The binder covers a surface of the target where exposed nonpolar side chains lie among loops and polar groups. That target is (2E)-enoyl-[ACP] glycyltransferase from Bacteroidota, possibly a single domain of it, and the binder is a 66-residue minibinder with two helices.

Target sequence: MQNLEITNIRQNNLRTRIEDGFVEKVMKPYRANTAYLQSAEFVQQPGQGLAGLTMEGVFNIPESCYIDDTGHFNAVEYNICYNQLGYVFLGHCIKNGLIPDLASYDEDTFFEKQLSNILIVKIASNYKKPINPKKFYGTYGVKSTTYKSKCIFLSTYCNFYDDNEGKSQGEVMLAILHP

Starting binder sequence: GLEELLAEKARLQARMRSIFRELLAVGDADESDANKRRAEELEAEFSEALNRNILVQMAIRRERAQ

Backbone model:
């Protein structure tokens, strides 16, 4: 009986709503009207190791922060929204000790170093169908990590989509400096 | 029952933290073949503990939903 229940649980994902206060804390450094991430849910797929960890987010961009409204999601918004969802993912994983190569970080050092220590090294994204910026979703994950003496490299991905088949996909290499 | 599941979750989380500390110690050591092998062993142990922790948390949710 218990073994059967455990086996059935292995075939479902564990979903945890990220507390609004945690999301707000991650977004605290953002200027007015540029905190586009509204809510997040952490997903853990059994049996997949690091690749089974993802953060799902809900986004709203009421207006562009740098140009008149284009009416659609562009590469600038991709980068901003990537960072916001990624900060929540990394902050949550660090707080809960889920990524071995980041073991030198804890929640306090994450928030101290959030802006200074997490660097984009390379970004590649595509925009298959226009996304409605007023309401869309993102999925963030890590493909691999590599520990080096100067930093930790993270190979990540982040995909955005809306309710009307809008879609954008990307892969981003991060360098996370040691704390 | 729920009490056993909560105890198992706590045990797994403590094991995961212990593996984290060992990984830090190996990461500070020389990059010998022995240290690389030890890190690989610790990473495999961590992955197994994480998997079991996910399953236990899912079982806790089923118990609480009853």

All structures and binding outcomes here are computer predictions, not measurements. Mutations are always in the binder, and each variant is made from, and compared with, the best design so far.

## Variant 1

What does Phe46Ile + Asn51Leu + Ile54His do?

Result: Predicted binding is far weaker, with no reliable placement of the binder. Originally, Phe46 rests on target Leu98 and Pro100, Asn51 hydrogen-bonds to the target's Gly47 backbone, and Ile54 meets target Leu14, Gln44 and Pro46. Leucine's side chain cannot make that bond, but any of the three mutations could be responsible.

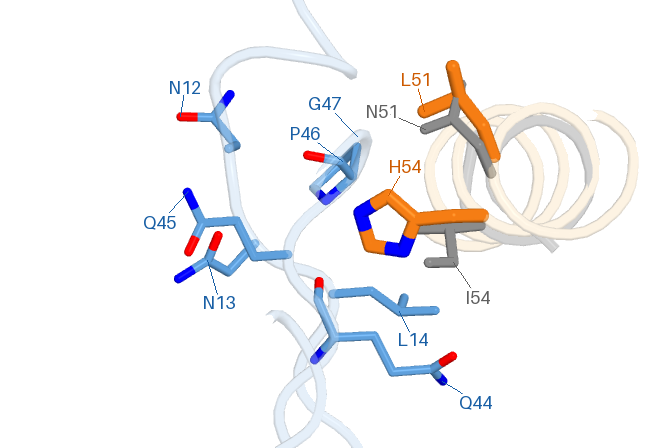
Ile54His and Asn51Leu overlaid on the earlier pose near target Leu14, Pro46 and Gly47, with old side chains gray, new ones orange and target residues blue. Here and below, any dashes link polar atoms that lie close in one sampled model; a bond that most other predictions lack is treated as absent in the text.

## Variant 2

How does Met58Val fare?

Result: It is computed to be unfavorable. Methionine lies against target Asn12, Asn13 and Leu14, while valine misses Asn13, probably for lack of reach. Binder Ile54 also loses target Leu14.

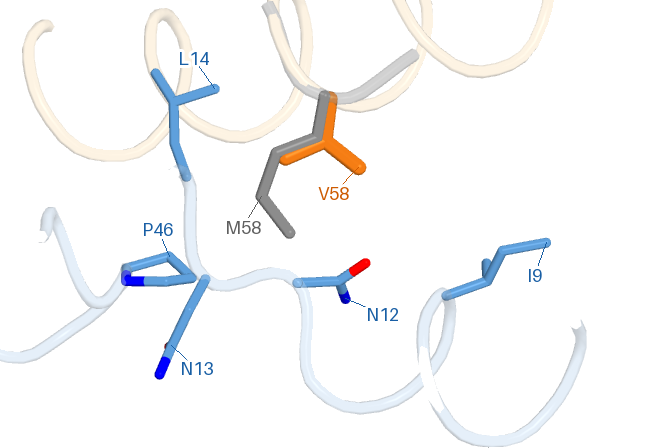
Met58Val beside target Asn12, Asn13 and Leu14.

## Variant 3

What follows from Gln57His?

Result: The variant is predicted to bind far more weakly. Gln57 lay against target Leu14, and with histidine no dependable complex emerges. A rigid ring may fit less well than the flexible amide.

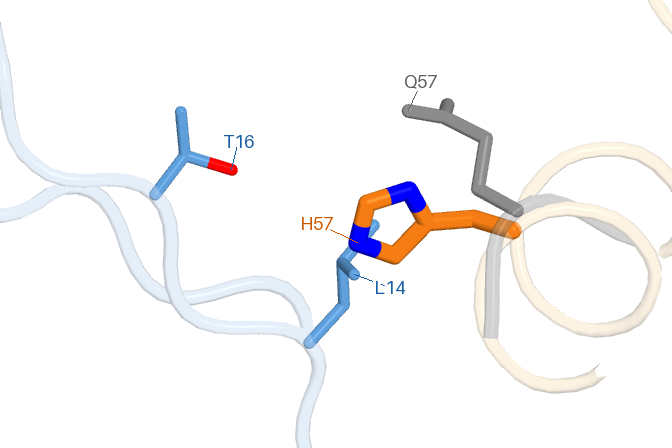
Gln57His overlaid on the earlier pose near target Leu14 and Thr16.

## Variant 4

What about Phe46Ile + Leu55Phe + Arg62Phe?

Result: The set is predicted to be very damaging, leaving the binder's position uncertain. Leu55 had touched target Pro46, while Arg62 had no steady partner. Removing the Phe46 ring from target Leu98 and Pro100 is again a suspect, though it is not tested alone.

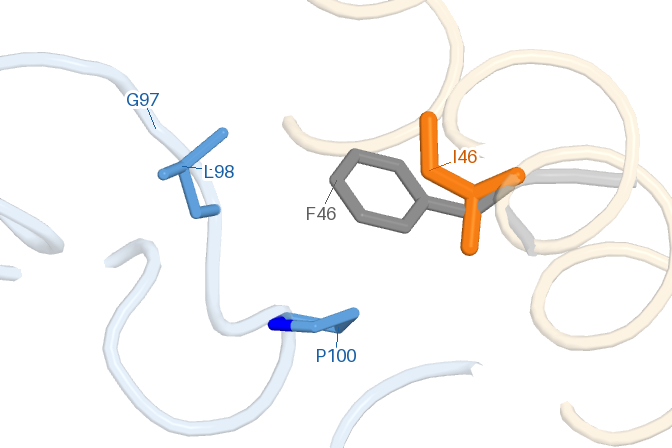
Phe46Ile overlaid on the earlier pose near target Leu98 and Pro100.

## Variant 5

Does Gly27Asn make a difference?

Result: Predicted binding is stronger, and the mutation is carried forward. Glycine made no lasting contact from this spot on the first helix, whereas asparagine reaches target Tyr147, probably extending the interface.

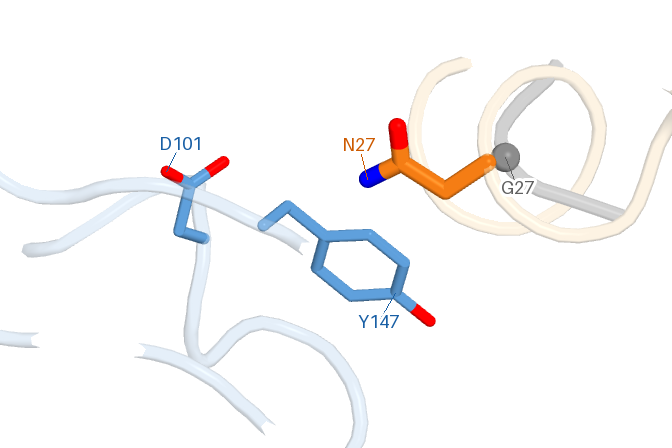
Gly27Asn beside target Asp101 and Tyr147.

## Variant 6

What is the effect of Phe20Arg + Glu48Arg + Arg52Glu?

Result: It is computed to be favorable, and all three are kept. On the first helix, Arg20 retains phenylalanine's contacts with target Gly97, Pro100 and Ala103, gives up Ile99, and adds a hydrogen bond to the Gly97 backbone. Binder Asp28 gains one to target Tyr147. Positions 48 and 52 have no steady contacts, making Arg20 the likeliest contributor, though unproven.

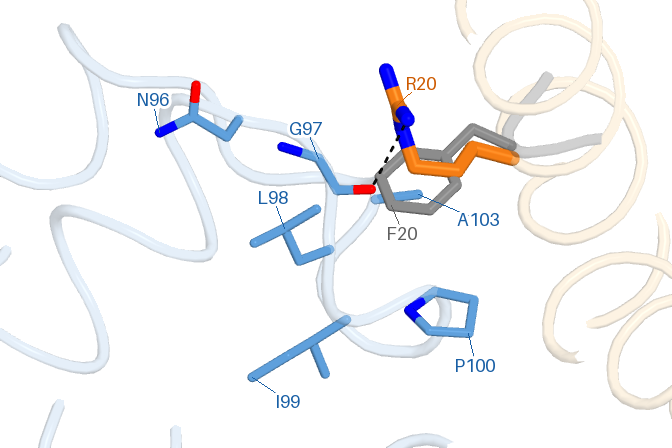
Phe20Arg beside target Gly97, Pro100 and Ala103.

## Variant 7

How does Asn27Ile + Ile54His + Arg62Asn compare?

Result: Predicted binding is much weaker, and the modelled arrangement is unreliable. Asn27 had touched target Tyr147, and Arg62 had come to lie on target Ile9. Ile54His recurs from variant 1, suggesting that a polar ring suits the site by target Leu14 and Pro46 poorly.

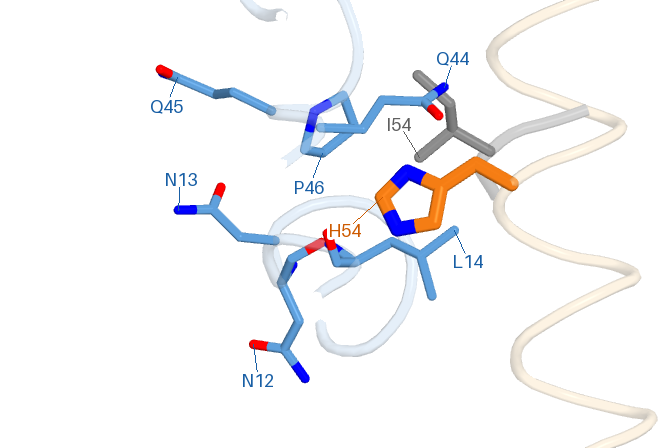
Ile54His beside target Leu14, Gln44 and Pro46.

## Variant 8

What happens with Asp30Gly?

Result: It is predicted to be tolerated, with no real change, and is not kept. Neither residue at this loop position steadily contacts the target, although binder Met58 loses a contact with target Ile9.

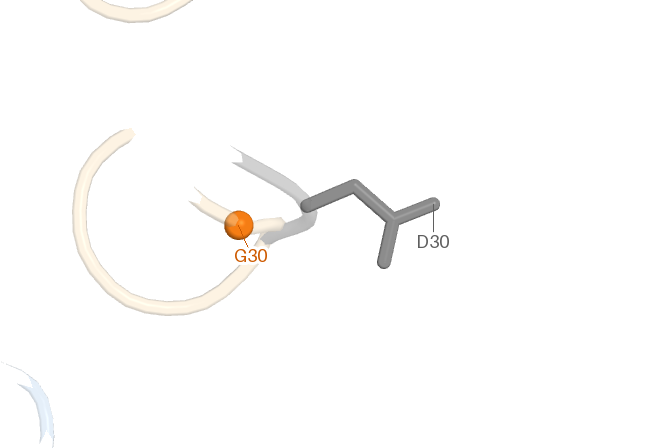
Asp30Gly, with no target residue close enough to draw.

## Variant 9

Where does Met58Leu + Arg61Val lead?

Result: The pair is computed to be strongly unfavorable, with no trustworthy pose. Met58 had spanned target Ile9, Asn12, Asn13 and Leu14. Arg61 lay on target Leu14 and hydrogen-bonded to Thr16 and the Arg15 backbone. Valine cannot replace those bonds, and branched leucine may fit differently from methionine.

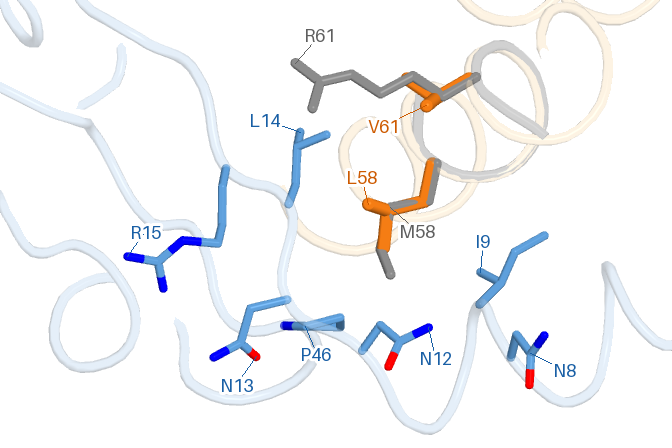
Met58Leu and Arg61Val overlaid on the earlier pose near target Ile9, Leu14 and Arg15.

## Variant 10

What comes of Leu24Gln + Leu50Trp + Arg62His?

Result: This design is predicted to bind much more weakly, and its placement is unresolved. Leu24 had covered target Ala103 and Ser104, and Arg62 target Ile9. Binder Leu50 only grazed target Gln44, Gly49 and Leu98, yet tryptophan could be too large there; the effects cannot be separated.

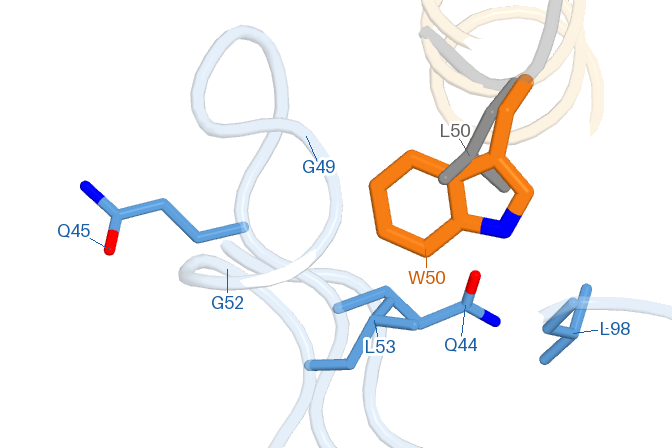
Leu50Trp overlaid on the earlier pose near target Gln44, Gly49 and Leu98.

## Variant 11

How does Glu43Arg + Glu52Arg turn out?

Result: The pair is predicted to be advantageous and is carried forward. On the second helix, Glu43 held a negative charge near target Asp101; arginine forms a salt bridge instead, a plausible source of the gain. The restored Arg52 only brushes target Ile6. Binder Leu23 also gains contact with target Asp101, while binder Asn51 settles against target Gly47 and bonds to the Gln48 backbone.

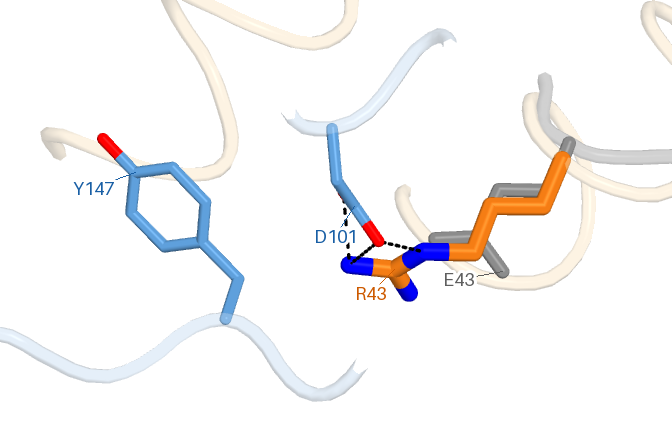
Glu43Arg beside target Asp101 and Tyr147.

## Variant 12

What does Asp28Val + Phe46Met + Gln57Phe bring?

Result: Predicted binding is far weaker. Val28 cannot keep aspartate's hydrogen bond to target Tyr147. Met46 still meets target Leu98 and Pro100, and Phe57 target Leu14, while binder Leu50 trades target Gly49 and Leu53 for Leu98. These modest shifts do not fully explain so large a drop.

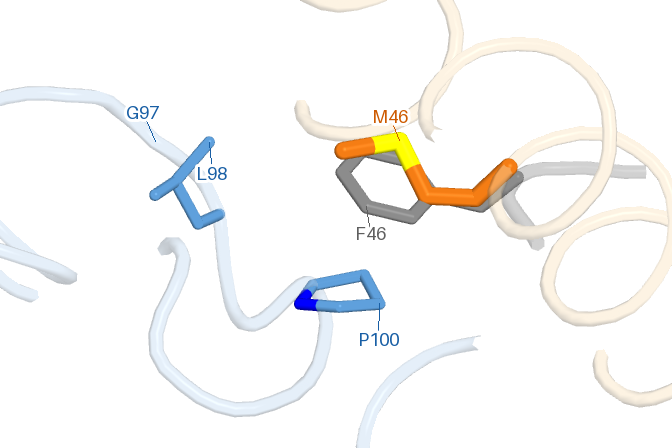
Phe46Met beside target Leu98 and Pro100.

## Variant 13

And Glu31Ser + Asn51Pro + Arg52Tyr?

Result: The combination is computed to be unfavorable. Asn51 had hydrogen-bonded to the backbone of target Gly47, Gln48 and Gly49. Proline merely skims Gly49 and may also distort the helix. Tyr52 grazes target Met1, loop position 31 still has no steady partner, and binder Arg61 loses its bond to target Thr16.

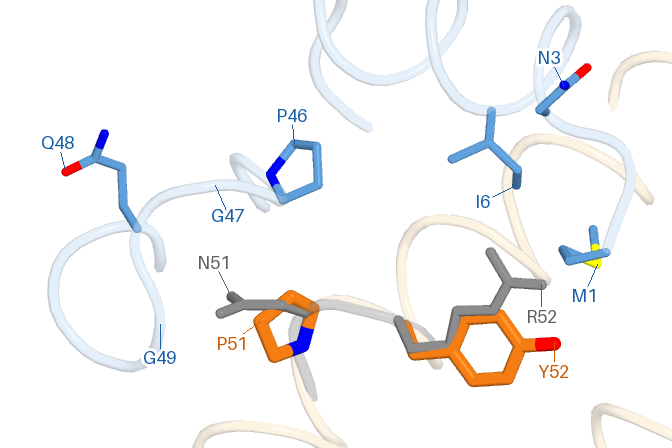
Asn51Pro and Arg52Tyr near target Met1, Gly47, Gln48 and Gly49.

## Variant 14

How does Asn27Phe + Ile54Arg + Leu55Tyr perform?

Result: It is predicted to be severely damaging, yielding no convincing complex. Phenylalanine cannot make the hydrogen bond that Asn27 now offers target Asp101. Ile54 and Leu55 both sat on target Pro46, with Leu55 also meeting target Ile6 and Arg10, so larger, more polar replacements may crowd this patch.

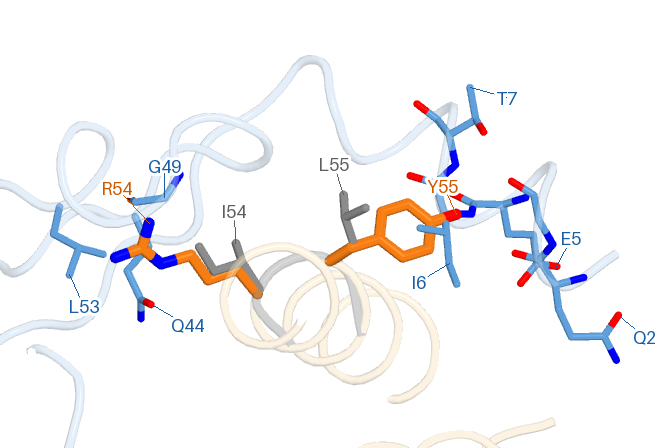
Ile54Arg and Leu55Tyr overlaid on the earlier pose near target Ile6, Gln44 and Leu53.

## Variant 15

What happens with Lys9Glu + Asp28Glu + Arg61Val?

Result: Predicted binding is about the same, and the set is not adopted. Val61 exchanges arginine's hydrogen bonds for packing against target Asn8 and Ile9. Glu28 only brushes target Tyr147, and binder position 9 has no steady contact. The lost bonds seem dispensable here, which casts suspicion on Met58Leu in variant 9, although the backgrounds differ.

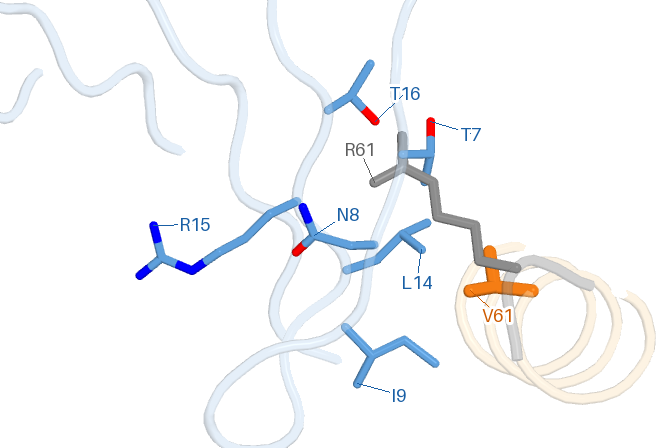
Arg61Val near target Asn8, Ile9, Arg15 and Thr16.

## Variant 16

What is the effect of Asp28Gln + Ser47Asp + Glu63Val?

Result: It is computed to be neutral, so the best design so far stands. Gln28 loses the bond to target Tyr147, Asp47 sits more fully on target Gly49 than serine did, and Val63 removes a like charge near target Glu5. Small gains and losses may cancel.

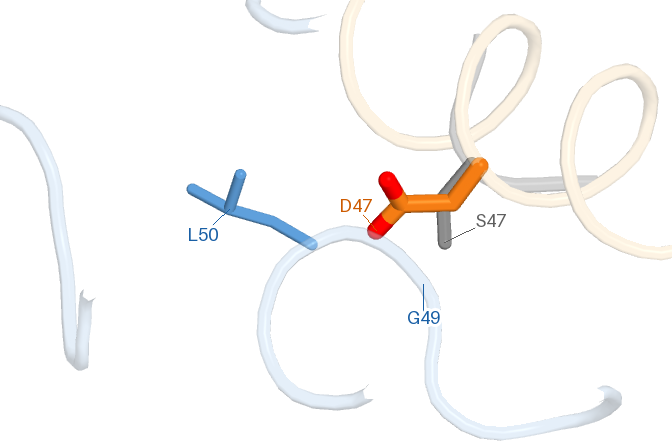
Ser47Asp beside target Gly49 and Leu50.

## Variant 17

How does Ala59Ile + Arg62Gln fare?

Result: The pair is predicted to be tolerated, without gain, and is not kept. Ile59 rests on target Ile9, which alanine hardly reached, while Gln62 largely gives up arginine's contact there, perhaps an even trade. Binder Ile54 also loses target Leu14, and binder Arg61 its bond to target Thr16.

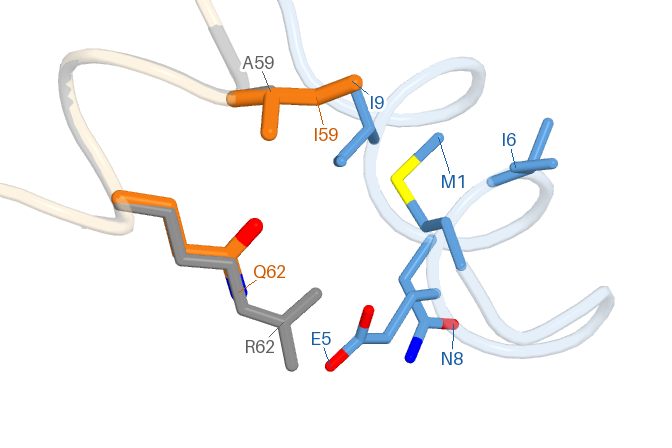
Arg62Gln and Ala59Ile near target Ile6 and Ile9.

## What the predictions favor

The best design overall is variant 11, predicted to bind far more tightly than the start, with a confidently modelled interface. Its net mutations are Phe20Arg + Gly27Asn + Glu43Arg + Glu48Arg.

Final binder sequence: GLEELLAEKARLQARMRSIRRELLAVNDADESDANKRRAEELRAEFSRALNRNILVQMAIRRERAQ

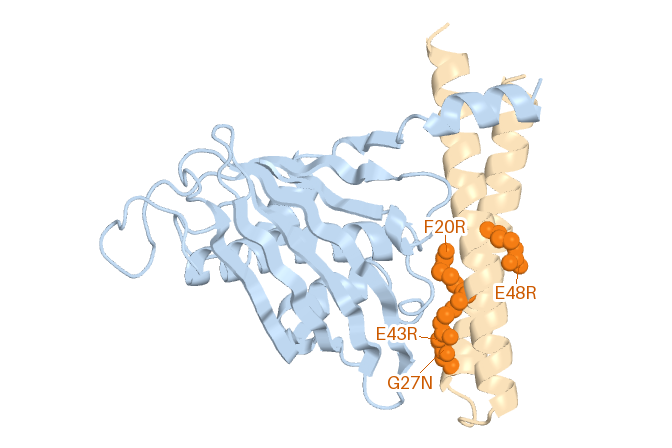
The final complex, with the target pale blue, the binder pale orange and side chains that differ from the start as orange spheres.

Around the target's Gly97 to Asp101 loop, the predictions favor polar partners: a positive charge at binder position 43, a long hydrogen-bond donor at 20, and an amide at 27 that also reaches target Tyr147. Of these, only Asn27 is tested alone.

Along the binder's second helix, they favor keeping aromatic Phe46 on target Leu98 and Pro100, Asn51 bonded to the target's Gly47 to Gly49 backbone, aliphatic Ile54 and Leu55 on target Pro46, and flexible Gln57 and Met58 on target Leu14. Binder positions 28, 30 and 61 to 63 appear more forgiving, at least for some replacements.

They argue directly against histidine at 57 and valine at 58. On the less certain evidence of combined mutations, they also disfavor losing the ring at 46, replacing the amide at 51, polar or charged residues at 54, and bulky rings at 50 or 55.